# Designing a helical minibinder against GrpE

A tryptophan, with its broad double ring and an NH that can donate a hydrogen bond, stands out in this site on protein GrpE. The helices around it offer leucines, methionines, phenylalanines and a tyrosine, interspersed with polar and charged side chains. Our 67-residue minibinder lays two helices against them.

Target sequence: MAKDSEQDDINIVEEDDGVSSRIDKLKKELEICGKEKEEYLKGWQRAKADFINAEREANGRSATKVYFTESDLLKEFLSLADSFETALKREDAPGQWLAGMKNMYELLLQAFALYKVTKISTRGEKFDPRYHEAVATIEADDEEKDDSIIEEIQTGYVRDNEILRPAKVKVAKFKNRGQN

Starting binder: QSLFKHPYMLILKFLAKLEQILKELEEAGGNTGELIKIDKFLISQVKRLIKKAKKAVEEEEAAKANS

Co-folded model of the target and the binder:
Amino acid sequence: MAKDSEQDDINIVEEDDGVSSRIDKLKKELEICGKEKEEYLKGWQRAKADFINAEREANGRSATKVYFTESDLLKEFLSLADSFETALKREDAPGQWLAGMKNMYELLLQAFALYKVTKISTRGEKFDPRYHEAVATIEADDEEKDDSIIEEIQTGYVRDNEILRPAKVKVAKFKNRGQN
Amino acid sequence: QSLFKHPYMLILKFLAKLEQILKELEEAGGNTGELIKIDKFLISQVKRLIKKAKKAVEEEEAAKANS
Repeated sequence: MAKDSEQDDINIVEEDDGVSSRIDKLKKELEICGKEKEEYLKGWQRAKADFINAEREANGRSATKVYFTESDLLKEFLSLADSFETALKREDAPGQWLAGMKNMYELLLQAFALYKVTKISTRGEKFDPRYHEAVATIEADDEEKDDSIIEEIQTGYVRDNEILRPAKVKVAKFKNRGQN
Repeated sequence: QSLFKHPYMLILKFLAKLEQILKELEEAGGNTGELIKIDKFLISQVKRLIKKAKKAVEEEEAAKANS
């Protein structure tokens, strides 16, 4: 039991050969593990990039859908704007009531401006069928007034490049062919 | 950081403010029967728009949950 020099020599040789062989084996396993880690990290980075790109594409389509859904909803507000305009024509109403109606109407127009909704210009303009709907004509007394907008009957609205509703207008027409 | 806007939240807050002002005008008194009818009509229009705006929010949230 106490005499073990032959076992010590055998153990030393086996441990030396076994230790060196185990160190080489561990170095190779560490190298493989490092390569697998790199491959997993590259795979994760690629999957993350793919997800970010897909999210950007989905967000772009979602933003476009939201924009036109907003426009459809804003079209419903145009009748509310018309109702305030009609209410404001009641010159016989108490001043406090009219001031309240005007305040609400101006708040509505400010909300419209936040969504890039503005009134279509009418008075002083020439008729443009993209923006205006002629609901009546009035005889003009000279050629320069032909196609001029005389009166706005209903306010029209545009959002950026989208016409939400054309303005309804009365248009002057020059009768240059002998009409008296 | 938020990548989304709440486009209908601003509309809903605005409509709630309009409804409040309209109810205060209706309650102020001294209005004729015709002005009261106008106030009630405007309140009904605002309530309808609130319902439509809330429905638009619900539909947008449902679409995001399904994507």

Every structure here is a computer model, and every effect on binding comes from calculation rather than experiment. Each step makes a mutation in the baseline, the best design so far, and is judged against it.

## 1. N31G

How would you classify the effect of N31G, in a binder loop, on predicted affinity: enhancing, neutral or detrimental? Detrimental.

Binder Asn31 only brushes the target's Pro94 and Trp97, and glycine keeps no steady contact. So small a loss explains little, though glycine may also loosen the loop. We keep asparagine.

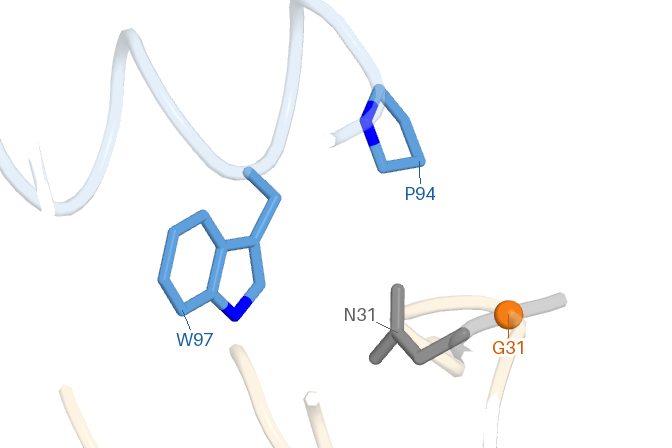
N31G near target Pro94 and Trp97, with the old side chain in gray, the new residue in orange and the target in blue. These views use one predicted model apiece and draw its polar contacts as dashes; the description keeps to bonds found in a majority of the models.

## 2. L35N

Is L35N, in the binder's second helix, an upgrade or a downgrade for modelled binding? A large downgrade.

Binder Leu35 nestles among the target's Arg90, Ala93, Pro94 and Trp97. With asparagine, the binder can no longer be placed reliably. A polar amide is probably a poor substitute for hydrocarbon against the proline and tryptophan rings, and leucine stays.

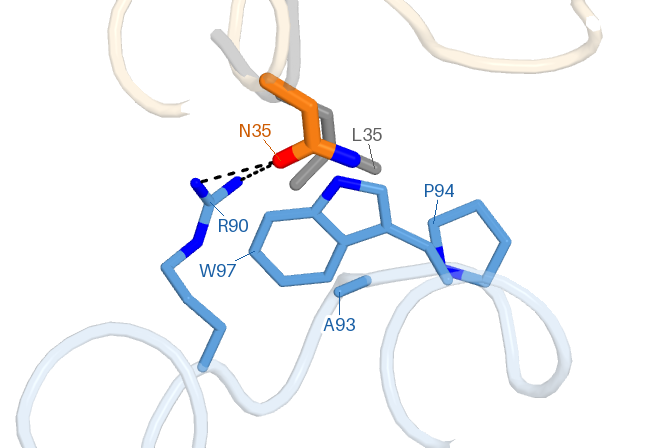
L35N with target Arg90, Ala93, Pro94 and Trp97.

## 3. L49F

In your opinion, does L49F, farther along that helix, push predicted affinity up or down? Down, by a long way.

Binder Leu49 fits against the target's Glu76, Phe77 and Leu80, whereas the variant has no convincing bound arrangement. Both side chains are hydrophobic, so the likely trouble is the bulk and rigidity of the ring. The baseline stands.

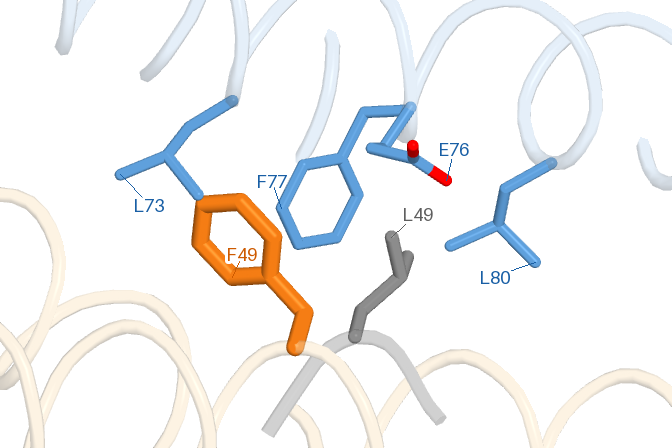
L49F with target Leu73, Glu76, Phe77 and Leu80.

## 4. L42E

Is L42E, midway along the second helix, expected to give a stronger binder? No, a much weaker one.

Binder Leu42 rests against the target's Ser83, Phe84 and Met101; with glutamate, the binder's placement becomes uncertain. Moving a charge out of water onto a largely oily surface carries a cost that this baseline apparently cannot absorb. We keep leucine.

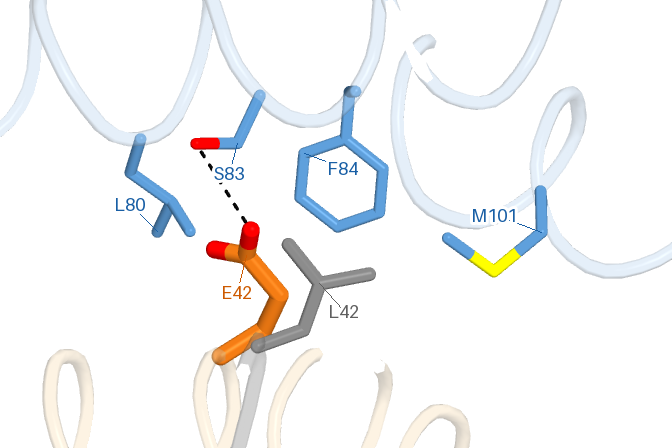
L42E with target Leu80, Ser83, Phe84 and Met101.

## 5. F14V

Is F14V, in the binder's first helix, enhancing, neutral or detrimental for computed affinity? Enhancing, and it joins the baseline.

Binder Phe14 touches the target's Phe77, Leu107, Leu108 and Ala111, while valine finds no lasting partner. The binder also shifts: its Pro7 loses a backbone hydrogen bond to target Tyr115, and its Tyr8 leaves target Glu70 and Leu73. These losses do not explain the gain. Perhaps removing the bulky ring lets the helices settle more comfortably.

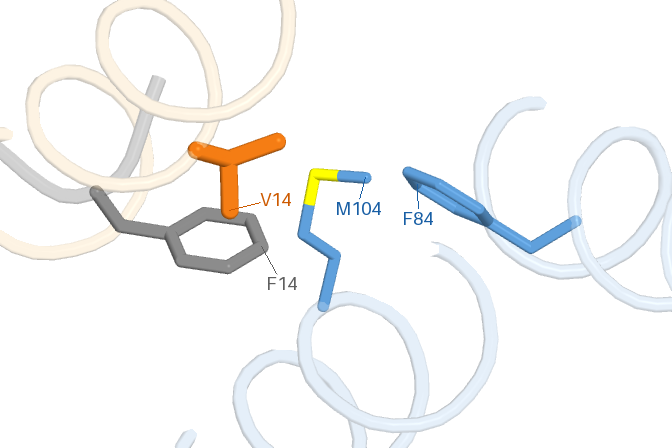
F14V near target Phe84 and Met104, with the old binder laid onto the new pose.

## 6. E34G

For predicted binding, is E34G in the second helix an upgrade or a downgrade? A severe downgrade.

Binder Glu34 forms a salt bridge with target Arg90 in the starting design, but only grazes it in this baseline. Even so, glycine leaves the modelled complex unreliable. That faint contact hardly accounts for it; glycine's flexibility may destabilize the helix. Glutamate stays.

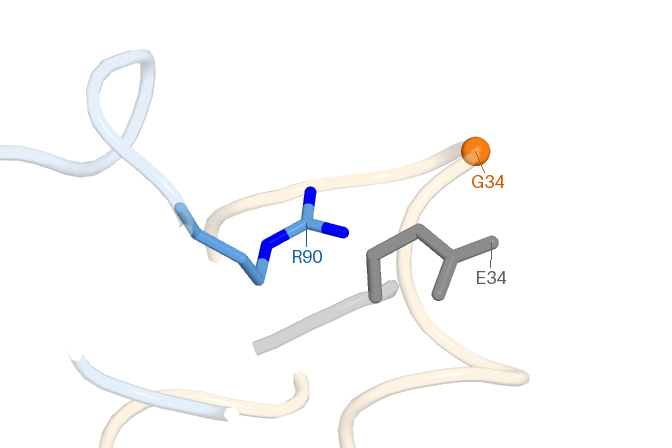
E34G near target Arg90, with the variant laid onto the earlier design's pose.

## 7. P7F

Which way would you say P7F, early in the first helix, moves modelled affinity? Sharply up, and we carry it forward.

Binder Pro7 has no steady contact in the baseline. Phenylalanine reaches the target's Leu74, Phe77, Ala111, Phe112 and Tyr115, a hydrophobic cluster well suited to an aromatic ring. Nearby, binder Leu3 gains contact with target Leu74, binder Phe4 meets target Leu73, and binder His6 hydrogen-bonds to target Tyr115. Burying the ring probably drives the gain, and removing proline may also steady the helix.

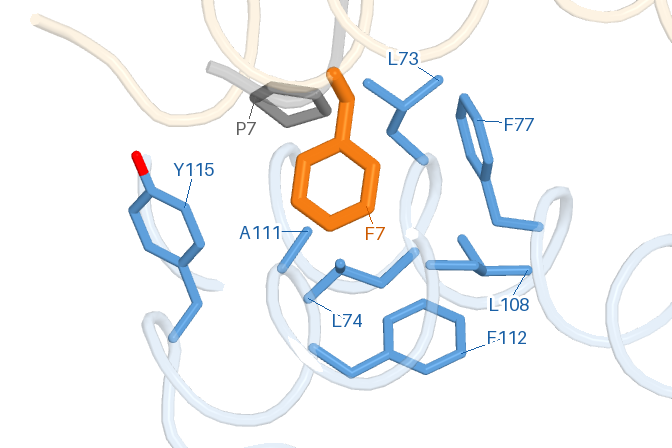
P7F among target Leu74, Phe77, Ala111, Phe112 and Tyr115.

## 8. D39H

Would you call D39H, in the second helix, enhancing, neutral or detrimental for predicted affinity? Neutral.

Binder Asp39 just skims target Met101, while histidine hydrogen-bonds to target Trp97. Meanwhile, binder Leu18 and Leu42 lose their packing against target Met101, and binder Ile38 parts from the tryptophan. The gain and losses plausibly cancel, and aspartate remains.

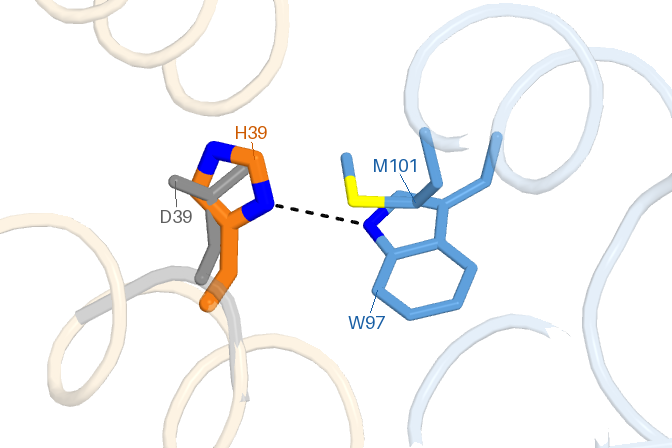
D39H beside target Trp97 and Met101.

## 9. V14T

Is V14T, back in the first helix, an upgrade or a downgrade in computed binding? Neither; it is a sideways move.

In the present baseline, binder Val14 leans on target Met104. Threonine does likewise, and binder Gln45 adds a hydrogen bond to target Ser79. Given step 5, compact size seems to matter more here than strict hydrophobicity. We retain valine.

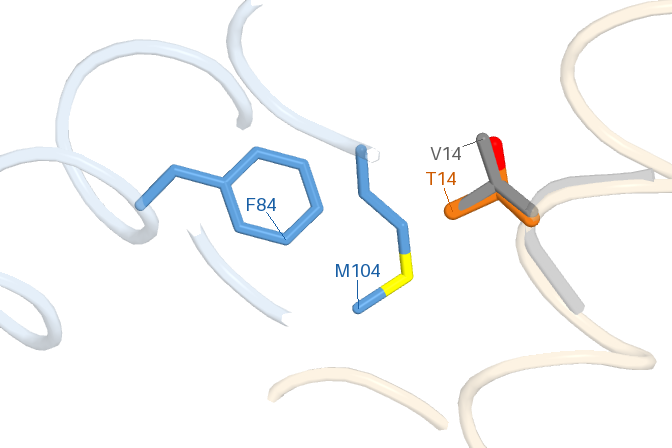
V14T beside target Phe84 and Met104.

## 10. K17D

Do you think K17D, a charge reversal in the first helix, raises or lowers predicted affinity? Neither, it seems.

Binder Lys17 hydrogen-bonds to target Asn103 and lies against target Met104; aspartate keeps only the methionine contact. Binder Lys13 now meets target Leu107, and binder Gln45 bonds to target Ser79. These may compensate, or the lost bond may be worth little. Lysine stays.

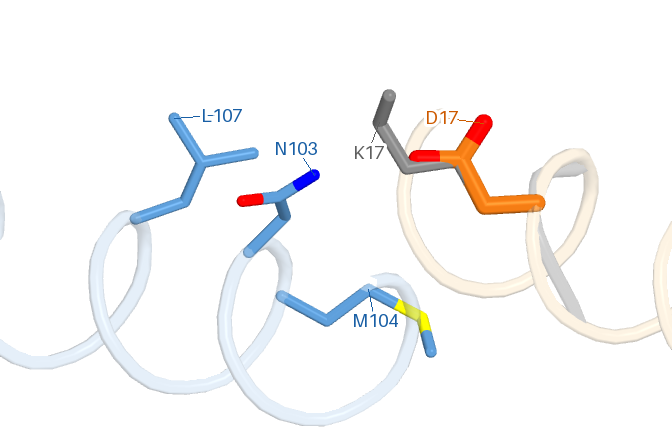
K17D with target Asn103, Met104 and Leu107.

## 11. L42E

Made in the current baseline, does L42E give a stronger predicted binder? No, it binds about as well in the model.

Glutamate keeps leucine's contacts with target Phe84 and Met101, presumably through its methylene groups, but loses target Ser83. Binder Asp39 gains a hydrogen bond to target Trp97, while binder Leu18 leaves target Met101.

Compare step 4. With F14V and P7F both present, the interface may be secure enough to tolerate the charge. We still keep leucine.

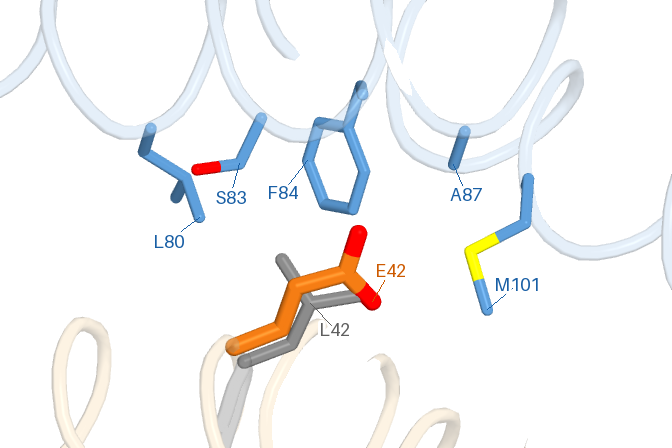
L42E with target Leu80, Ser83, Phe84, Ala87 and Met101.

## 12. K17V

Where does K17V, in the first helix, fall for modelled affinity: enhancing, neutral or detrimental? Neutral, so the baseline holds.

Valine preserves lysine's contact with target Met104 and gives up the hydrogen bond to target Asn103, with nothing gained elsewhere. Positive, negative and nonpolar side chains all fare alike here, suggesting that this bond contributes little.

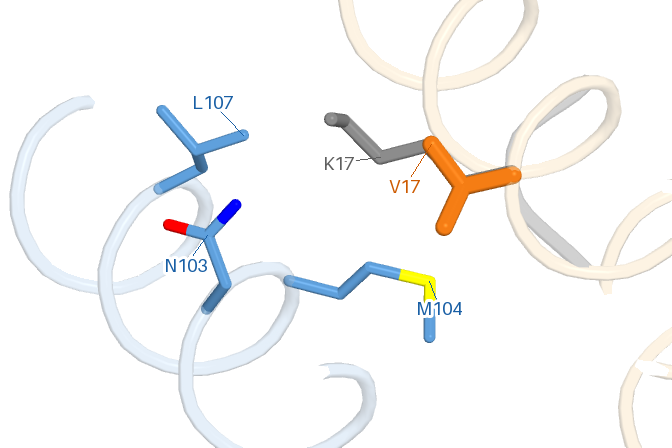
K17V with target Asn103, Met104 and Leu107.

## 13. Q1M

Does Q1M, at the binder's amino terminus, upgrade or downgrade expected binding? It does neither.

Glutamine and methionine both merely graze target Tyr115. Binder Gln45 gains a hydrogen bond to target Ser79, and binder Phe4 loses target Leu73. This end of the chain is probably too exposed to reward a greasier side chain. Glutamine remains.

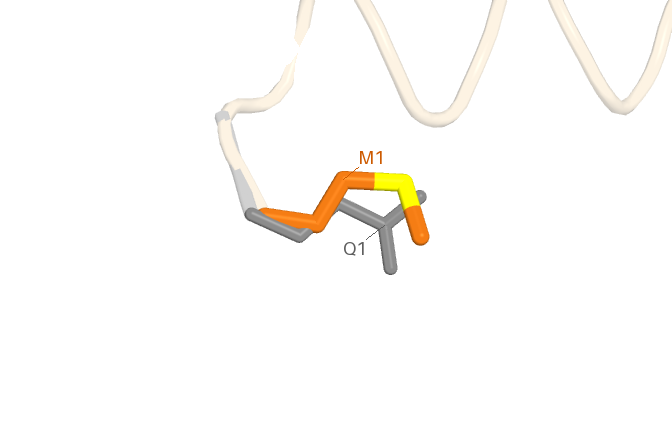
Q1M, with no target residue close enough to be drawn.

## 14. L18Y

What is your view of L18Y in the first helix: does computed affinity go up or down? Down.

Binder Leu18 sits against target Met101 and Met104. Tyrosine keeps both and adds target Phe84, while binder Glu24, Asp39 and Gln45 gain hydrogen bonds to target Gln96, Trp97 and Ser79, respectively. However, binder Lys17 loses its bond to target Asn103, and binder Leu42 and Val46 lift off target Ser83 and Leu80, respectively. The larger ring may wedge neighboring packing apart. We keep leucine.

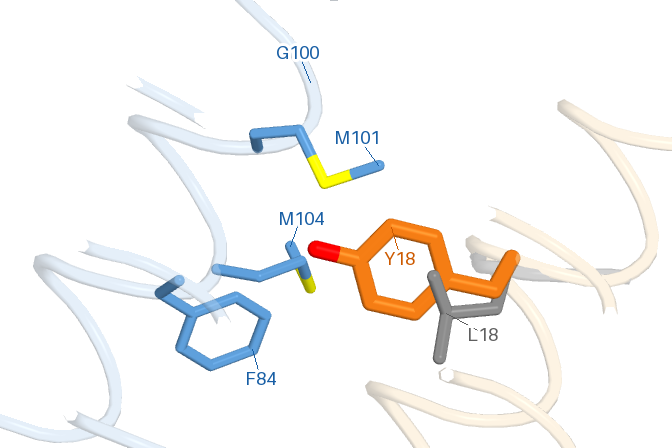
L18Y among target Phe84, Gly100, Met101 and Met104.

## 15. L3A

Is L3A, near the start of the first helix, predicted to bind more strongly? No, about equally.

Binder Leu3 touches the target's Glu70, Leu74 and Tyr115. Alanine loses Leu74 but keeps the others, adding a backbone hydrogen bond to Glu70. Binder Ser2 gains a backbone hydrogen bond to target Tyr115, and binder Gln45 bonds to target Ser79. These may offset the lost packing, and the baseline is unchanged.

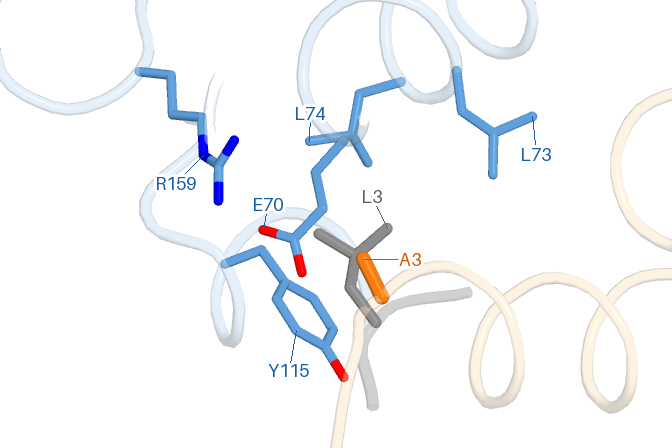
L3A with target Glu70, Leu73, Leu74, Tyr115 and Arg159.

## What this target wants

The best design carries F14V and P7F, and is predicted to bind far better than the start.

Final binder: QSLFKHFYMLILKVLAKLEQILKELEEAGGNTGELIKIDKFLISQVKRLIKKAKKAVEEEEAAKANS

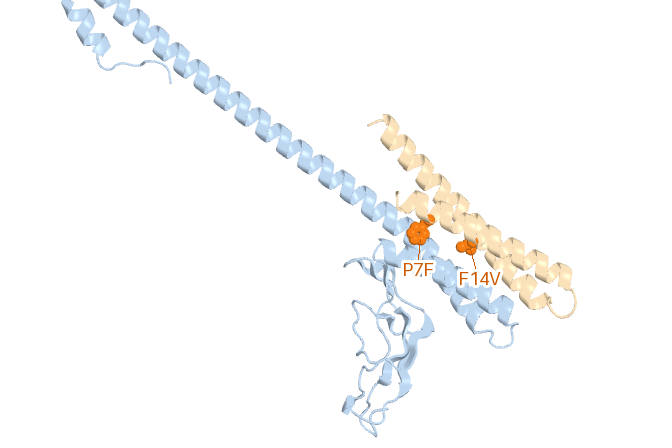
The final complex, with the target pale blue, the binder pale orange and the side chains from F14V and P7F as orange spheres.

On the binder's first helix, the predictions favor phenylalanine at position 7, facing the target's cluster around Phe77, Phe112 and Tyr115. They favor a compact valine or threonine at 14, and leucine over tyrosine at 18, both against target Met104. Binder positions 1, 3 and 17 tolerate the replacements tried.

On the second helix, they favor leucine at 35 against target Pro94 and Trp97, and at 49 against target Phe77 and Leu80. Leucine is also the safer choice at 42, where tolerance of glutamate depends on the rest of the binder. Binder Gln45 hydrogen-bonds to target Ser83, and binder Lys52 forms a salt bridge with target Glu76, though neither position is tested by mutation.

The predictions discourage asparagine at binder position 35, phenylalanine at 49 and glycine at 31 or 34, each tried only in an earlier baseline. Overall, they favor hydrophobic side chains sized to their patch of GrpE, and extra hydrogen bonds do not reliably improve modelled binding.